Designing a nanobody against a cysteine-rich CPCC protein

The target is a cysteine-rich CPCC domain-containing protein from Bacteroidota.

Target sequence: MSNKNNKKHACPCCGYYTLNDNVGHTFQLCLVCYWEDDGIQFGDPSYEGGANRVSLIQAKENFKSFGASEREFLQYVRRPLKEEN

Starting nanobody, numbered sequentially along its chain: QVQLQESGGGLVQPGGSLRLSCAASGSVFSIILTGWYRQAPGKQRELVAAIFIDGLTLYADSVKGRFTISRDNAKNTVYLQMNSLKPEDTAVYYCTAVDLNTGERYWGQGTQVTVSS

A model of the two together, with the target as the first chain:
């Protein structure tokens, strides 16, 4: 039997279920908002730098405001897939 | 399904330069971005530079103006030109690529860069 669950996790920036393993330093990229899974920034939402140039707090505000973690990513993001809601 | 092979690391004096190369093979047409992360002893892996499929580049603040990322699409190879190197740039540098469809990240094996007198 498979010992690996295909369990999706919510991206901490946008809330959509785009990440395979988001409880650590996987560095997977959320394709909806372009936040990277950086465990330090997840544990310290005000921390700038690391995998993401902006803090998680700022990335959340950016997503609410214009639909991406940073403006540079607007041309790359996509709407969430059905299974990601 | 993507293999990444770095080269070009080594020992260099402060103020010196190195050029890293990363050759990608396998399912390379699905890659949305490629780039370089680094990890110093006792520190977390961090972004250095990235280049997107359309040529947009991204840099960590600590390397802006000193490092330049570029890509040769014919060779599926990404380069990092590192100038004005400082001891704090000492790290293992990892080539990385992200799949367009899944967001999955691939890593190379890493190449050591040491900046020391």
């Amino acid at each position: 039997m498979s010992n690996k669950n295909n369990k999706k996790h919510a991206c901490p920036c946008c809330g959509y279920y785009t990440l395979n393993d988001n409880v650590g330093h996987t560095f997977q990229l959320c394709l909806v908002c372009y936040w990277e899974d950086d465990g330090i920034q997840f544990g310290d939402p005000s921390y700038e730098g690391g995998a993401n140039r902006v803090s998680l707090i700022q990335a959340k505000e950016n997503f609410k405001s214009f639909g991406a973690s940073e403006r540079e990513f607007l041309q790359y993001v996509r709407r969430p897939l059905k299974e990601e809601n | 399904q993507v293999q990444l092979q770095e080269s070009g690391g080594g020992l260099v004096q402060p103020g010196g330069s190195l050029r890293l190369s990363c050759a990608a093979s396998g399912s390379v047409f699905s890659i949305i971005l490629t780039g370089w992360y680094r990890q110093a002893p006792g520190k977390q892996r961090e972004l250095v530079a990235a280049i997107f499929i359309d040529g947009l580049t991204l840099y960590a603040d600590s390397v802006k103006g000193r490092f330049t990322i570029s890509r040769d699409n014919a060779k599926n190879t990404v380069y990092l030109q590192m100038n004005s190197l400082k001891p704090e740039d000492t790290a293992v540098y990892y080539c990385t690529a992200v799949d367009l469809n899944t967001g999955e990240r691939y890593w190379g094996q890493g190449t050591q860069v040491t900046v020391s007198s």

Every structure and outcome here is a computer prediction, not a laboratory measurement.

The starting nanobody is the first reference. Its Asp54, in CDR2, hydrogen-bonds to and rests against the target's helical Tyr76. Does D54Y make the association less stable? Yes, it is predicted to be far less stable. The model finds no reliable binding arrangement, perhaps because a bulky ring cannot replace a short hydrogen-bond acceptor here.

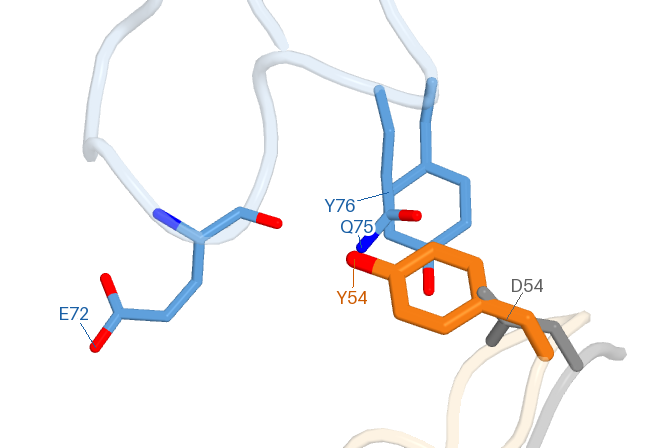
D54Y overlaid on the reference pose, with the old side chain gray, the new one orange and target Glu72, Gln75 and Tyr76 blue. Dashes in these pictures mark polar contacts in a single prediction; the text follows the consensus of the predictions, so the two can differ.

The binder's Ile32, in CDR1, grazes target Tyr34 and Tyr76. Is I32Y, combined with D54Y at the Tyr76 hydrogen bond, positive, negative or null for predicted affinity? Strongly negative, most likely. Again the binder cannot be placed with confidence, so the second tyrosine offers no rescue.

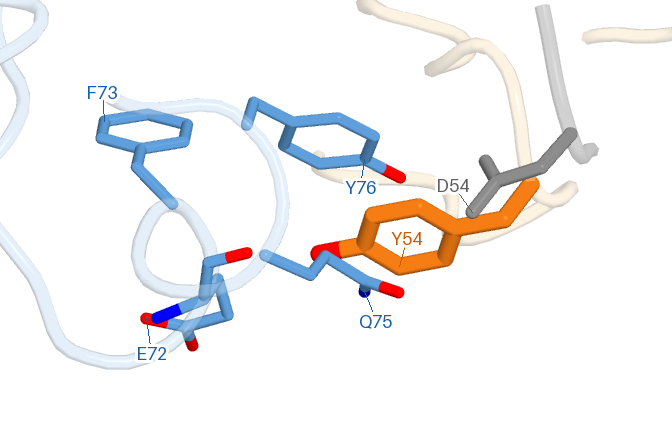
D54Y overlaid on the reference pose, beside target Glu72, Phe73, Gln75 and Tyr76.

Phe52, in the binder's CDR2, packs among target Tyr34, Phe73 and Tyr76, while Leu100 in CDR3 brushes target Leu31. Do F52L and L100I together improve binding? No, predicted binding is neither better nor worse. Leu52 keeps Phe73 and Tyr76 but loses Tyr34, Ile100 still brushes Leu31, and the binder's Leu56 now meets target Glu72. A smaller hydrophobic residue seems tolerable at 52, at least in this pairing.

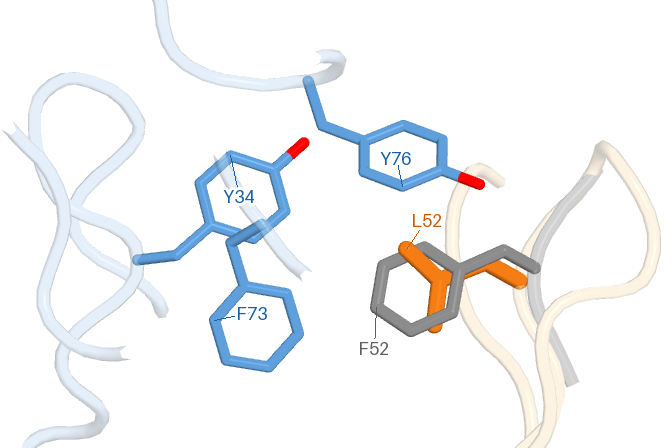
F52L beside target Tyr34, Phe73 and Tyr76.

The binder's Asp99, in CDR3, makes only glancing contact with target Leu31. Should D99N be avoided? Yes, predicted binding drops. Asn99 has no lasting target contact, and the binder's framework Tyr37 comes off target Phe27. The aspartate's charge may help shape the loop, though the contacts do not establish this.

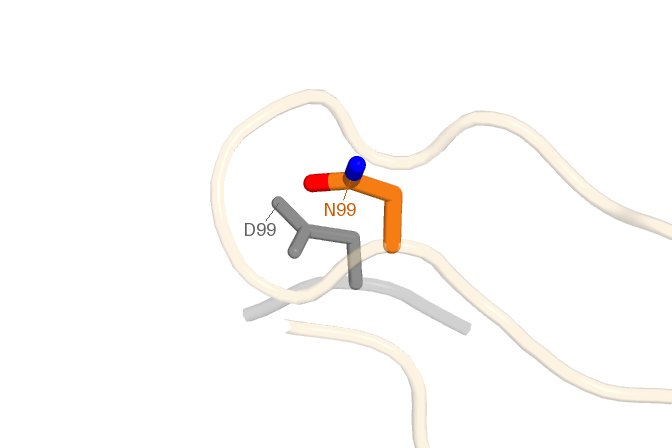
D99N, with no target residue near enough to draw.

The binder's Ile32 skims target Tyr34 and Tyr76, and its CDR2 Leu56 skims Glu72, Gln75 and Tyr76. What do I32T and L56F do to affinity? They leave the prediction about unchanged. Thr32 skims only Tyr34 and Phe56 packs against Glu72 and Tyr76, but the binder's Thr102 loses its backbone hydrogen bond to target Gln28. Gain and loss may cancel.

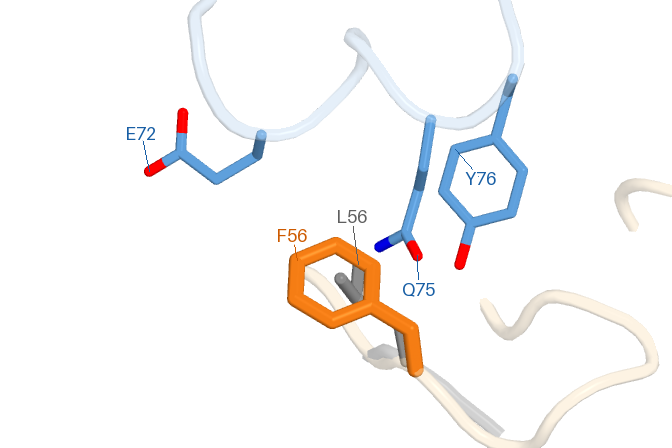
L56F beside target Glu72, Gln75 and Tyr76.

Tyr59, in the binder's CDR2, lightly touches target Arg53, and Val98 in CDR3 lies against Leu29 on a target strand. Do Y59H and V98R hurt binding? Yes, the model says they do. His59 holds no steady contact, while Arg98 keeps Leu29 and forms a salt bridge with target Glu36. The binder shifts, gaining some packing but losing its Tyr37 hydrogen bond to Glu36 and framework contacts with target Ile40 and Gly50. A new salt bridge may not repay the disturbance around it.

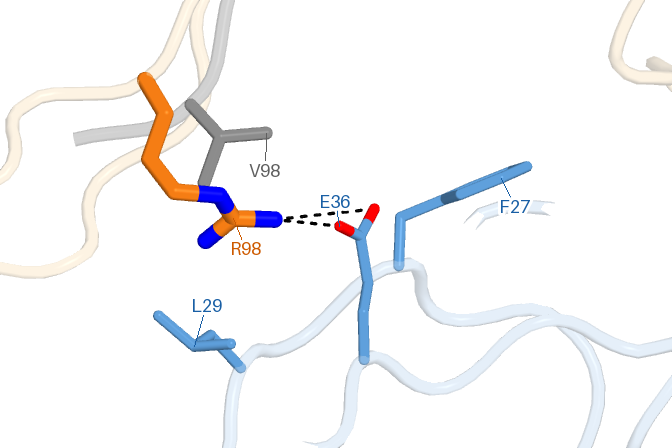
V98R beside target Phe27, Leu29 and Glu36, with the reference overlaid on the new pose.

The binder's Leu100 just reaches target Leu31. Does L100K make the association less stable? No, it is predicted to become more stable, and this candidate becomes the reference. Lys100 makes the same faint contact, so contacts do not explain the gain. Lysine may suit an exposed position, or complement the target's net negative charge.

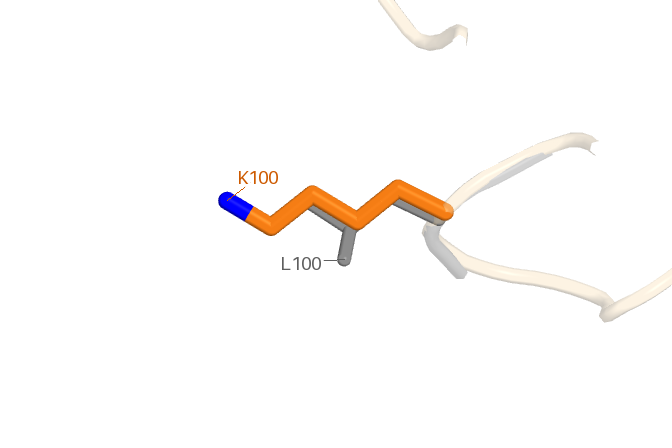
L100K, with no target residue near enough to draw.

Glu104, in the binder's CDR3, grazes target Gln28. How does E104K rate for predicted affinity? Null, most likely. Lys104 also grazes Gln28. Elsewhere the binder's Leu56 leaves target Tyr76, and its Lys64 moves away from the like-charged target Arg53. Reversing the charge at 104 appears to matter little, so extra positive charge is no general recipe.

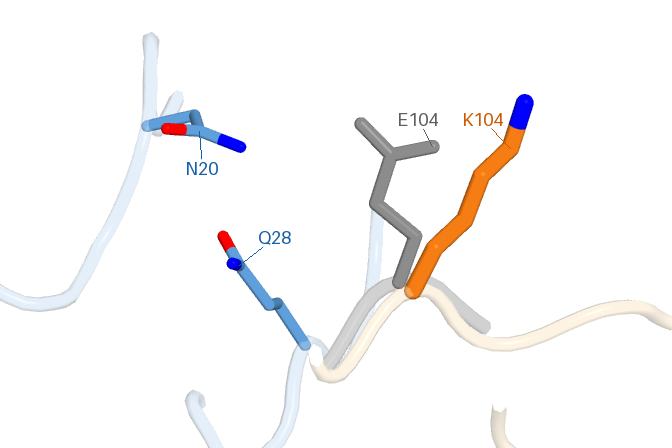
E104K beside target Asn20 and Gln28.

The binder's Asp54 both packs and hydrogen-bonds with target Tyr76. Is D54I an improvement? No, it is a large regression in predicted binding. Ile54 still leans on Tyr76 but cannot make the hydrogen bond, which suggests that packing alone is not enough here.

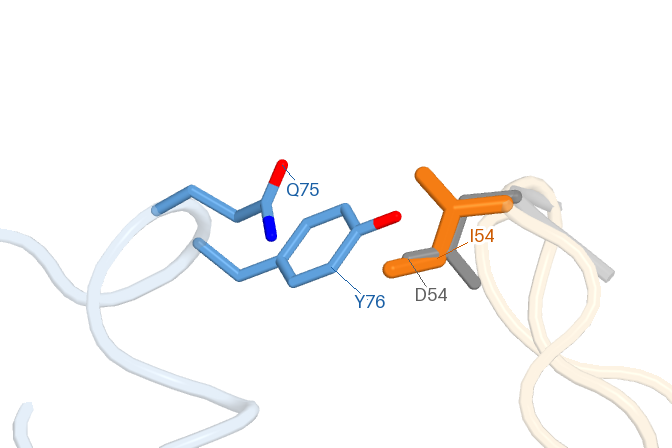
D54I beside target Gln75 and Tyr76, with the reference overlaid on the new pose.

Leu58, in the binder's CDR2, sits against target Arg53 and Phe73. Should L58I be avoided? No, it boosts predicted binding and joins L100K in the reference. Ile58 has the same partners, so the contacts leave the gain unexplained. Branching nearer the backbone may fit this surface better or steady the binder's strand.

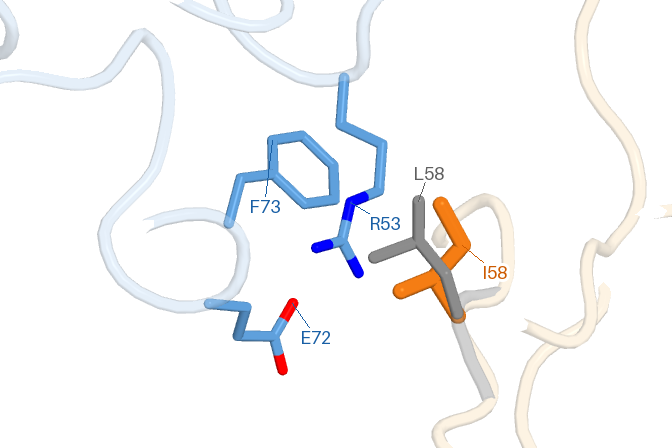
L58I beside target Arg53, Glu72 and Phe73.

The binder's Phe52 nestles among target Tyr34, Phe73 and Tyr76, and its Asp99 brushes Leu31. What do F52W and D99M do to affinity? They lower it sharply in the model. Trp52 trades Tyr76 for Leu29, and Met99 has no stable partner. The binder moves, its framework gaining target His25 but losing contacts with Ile40 and Ala51. Tryptophan may be too large, but removing Asp99 was already costly, so the blame cannot be assigned.

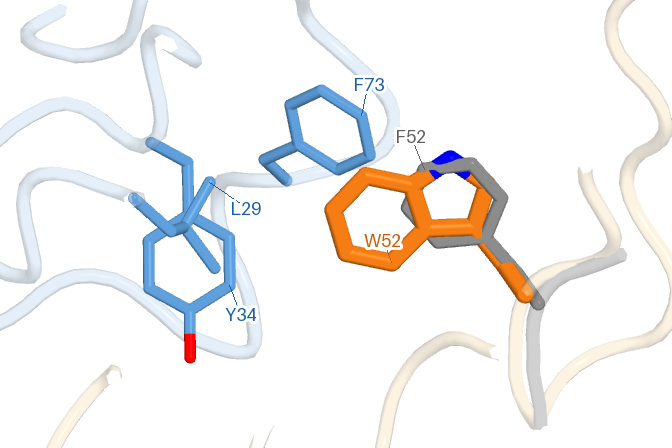
F52W beside target Leu29, Tyr34 and Phe73, with the reference overlaid on the new pose.

Leu33, in the binder's CDR1, grazes target Leu29, and Gly103 in CDR3 forms a backbone-to-backbone hydrogen bond with that same residue. Do L33F and G103I hurt binding? Yes, severely, by prediction. No dependable complex emerges. Both mutations add bulk near Leu29, and either could obstruct the approach.

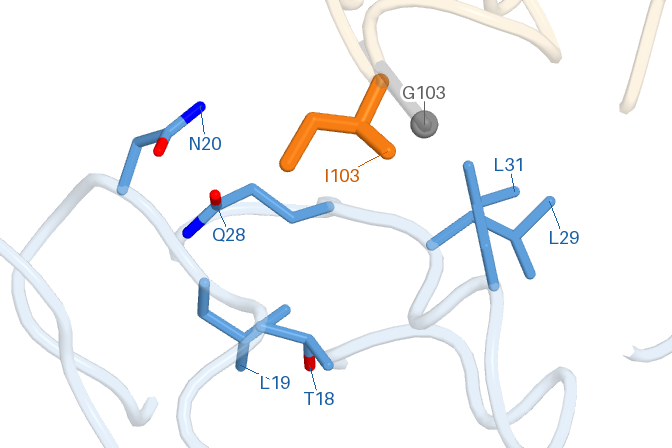
G103I beside target residues including Asn20, Gln28, Leu29 and Leu31.

In the reference, Asp54 hydrogen-bonds to target Tyr76 and Lys100 brushes target Leu31. Do D54M and the reversion K100L make the association less stable? Yes, far less stable in the model. Met54 packs against target Glu72, Phe73 and Tyr76 without the hydrogen bond, and Leu100 skims Leu31 and Tyr34. The binder shifts, and its Leu47 loses a backbone hydrogen bond to target Gly50. The result fits a need for Asp54, although undoing L100K may contribute.

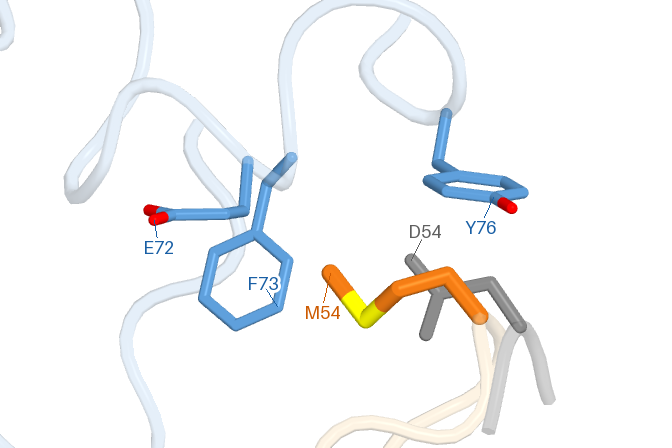
D54M beside target Glu72, Phe73 and Tyr76, with the reference overlaid on the new pose.

The binder's Gly103 pairs its backbone with that of target Leu29. How does G103F alone rate for predicted affinity? Strongly negative, most likely. The model cannot settle on a bound position. Glycine has no side chain and bends easily, which probably lets the two backbones come close enough to bond.

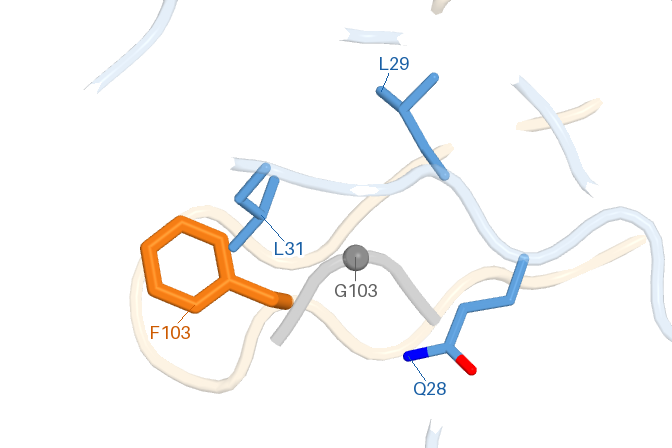
G103F overlaid on the reference pose, beside target Gln28, Leu29 and Leu31.

Arg105, in the binder's CDR3, packs on target Phe27, hydrogen-bonds to its backbone and forms a salt bridge with Glu36. Does R105Q improve binding? No, predicted binding regresses badly. Gln105 hardly reaches either residue. Shorter and uncharged, glutamine apparently cannot take over any of arginine's three jobs.

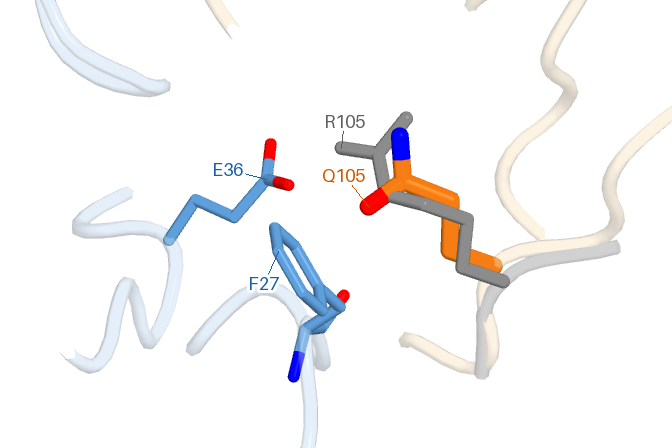
R105Q beside target Phe27 and Glu36.

The binder's Leu33 skims target Leu29, and its Gly103 bonds to the Leu29 backbone. Should L33M with G103T be avoided? Yes, predicted binding drops steeply. Met33 keeps no regular contact, Thr103 hydrogen-bonds to target Asn20 instead of Leu29, and the binder's Arg105 stops packing on Phe27. Even a modest side chain at 103 may disrupt the backbone pairing, though L33M could share the blame.

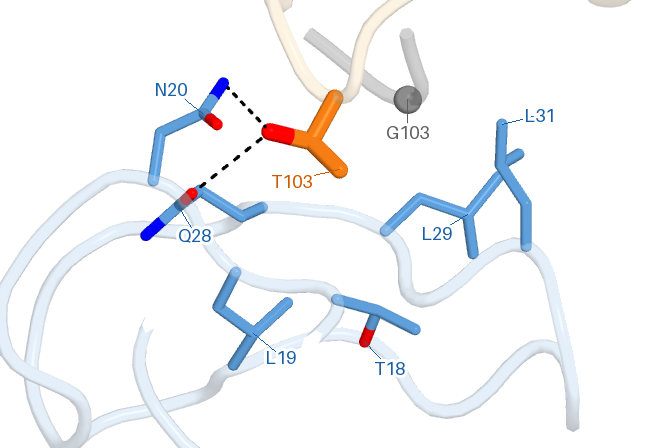
G103T beside target residues including Asn20, Gln28, Leu29 and Leu31.

In the current reference, Leu33 grazes target Leu29 and Glu104 hydrogen-bonds to Asn20 in a target loop. What do L33I and E104D do to affinity? They raise the predicted affinity, and both enter the reference. Ile33 lightly touches Leu29 and Tyr34, and Asp104 keeps the Asn20 bond, while the binder's Tyr59 loses a backbone hydrogen bond to target Arg53. The shorter acid may hold its bond with less flexing, but neither mutation can be credited alone.

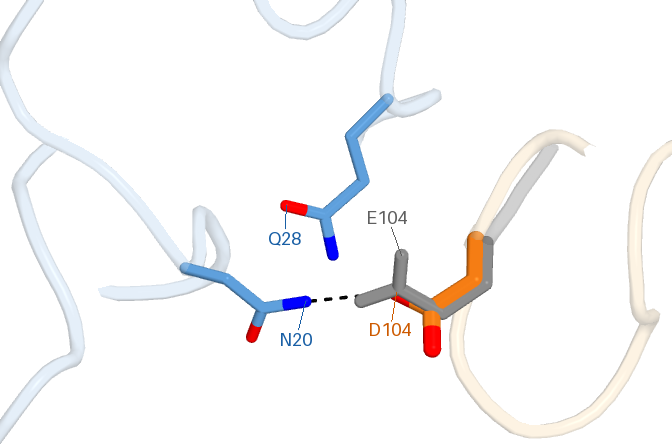
E104D beside target Asn20 and Gln28.

The binder's Phe52 is flanked by target Tyr34, Phe73 and Tyr76. Does F52Y hurt binding? Yes, the predicted loss is large. No trustworthy arrangement is found, although only a hydroxyl is added. That group may crowd the aromatic cluster or be buried without a partner, problems that the smaller, nonpolar leucine would escape.

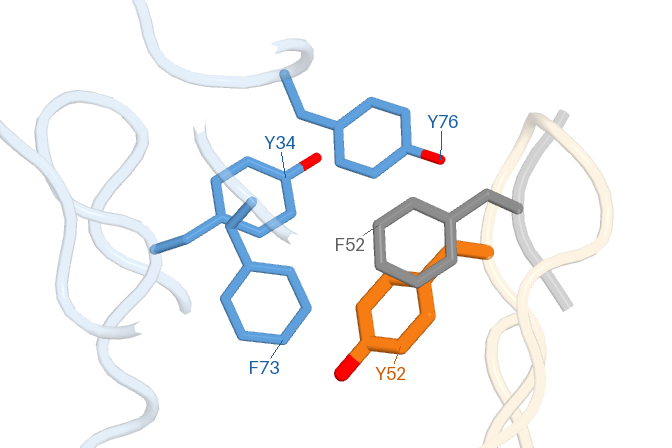
F52Y beside target Tyr34, Phe73 and Tyr76.

Val28, in the binder's CDR1, has no persistent contact with the target. Does V28I make the association less stable? No, predicted stability is about the same, and the reference stands. Ile28 also stays clear of the target, as suits a conservative change outside the interface.

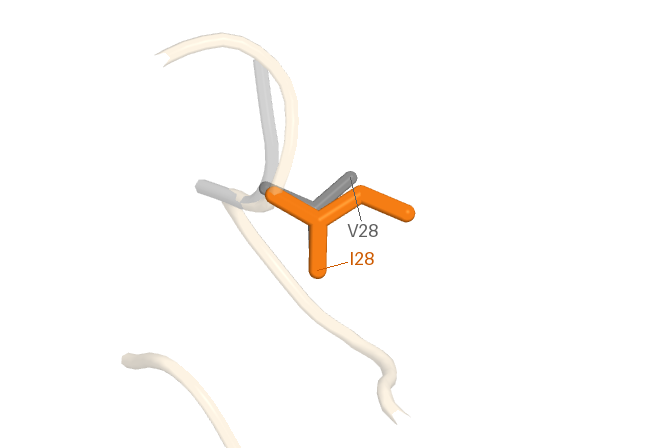
V28I, with no target residue near enough to draw.

The best design carries L33I, L58I, L100K and E104D. It has a confidently modelled interface and is predicted to bind far better than the starting nanobody.

Final sequence: QVQLQESGGGLVQPGGSLRLSCAASGSVFSIIITGWYRQAPGKQRELVAAIFIDGLTIYADSVKGRFTISRDNAKNTVYLQMNSLKPEDTAVYYCTAVDKNTGDRYWGQGTQVTVSS

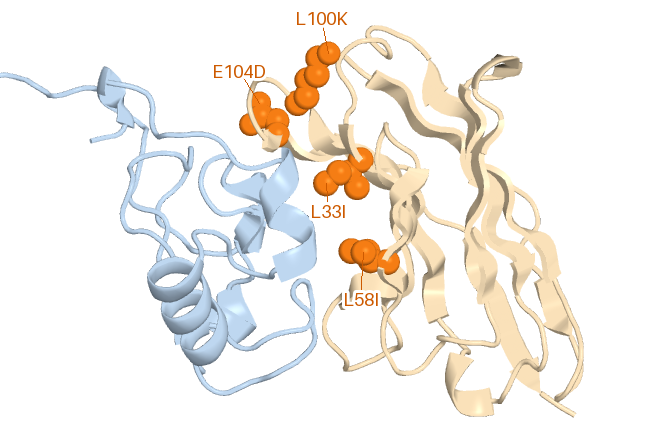
The final complex, with the target pale blue, the binder pale orange and the mutated side chains as orange spheres.

For this target, the predictions favor preserving two main anchors. In CDR2, the binder needs a hydrophobic residue no larger than Phe52 against target Tyr34, Phe73 and Tyr76, and Asp54 to hydrogen-bond with Tyr76. In CDR3, it needs Gly103 for backbone pairing with target Leu29, and the long, positive Arg105 for Phe27 and Glu36. The binder's framework supports these, with Tyr37 bonding to target Glu36, Leu47 to the Gly50 backbone and Trp107 resting on Phe27, though none of those three was mutated.

Around the anchors, the predictions favor small refinements to the binder: isoleucine at 58, lysine at 100, Ile33 together with Asp104, and retention of Asp99. They argue against tyrosine at 52, hydrophobic or bulky replacements at 54, a side chain at 103, glutamine at 105, and new contacts that come at the cost of established hydrogen bonds.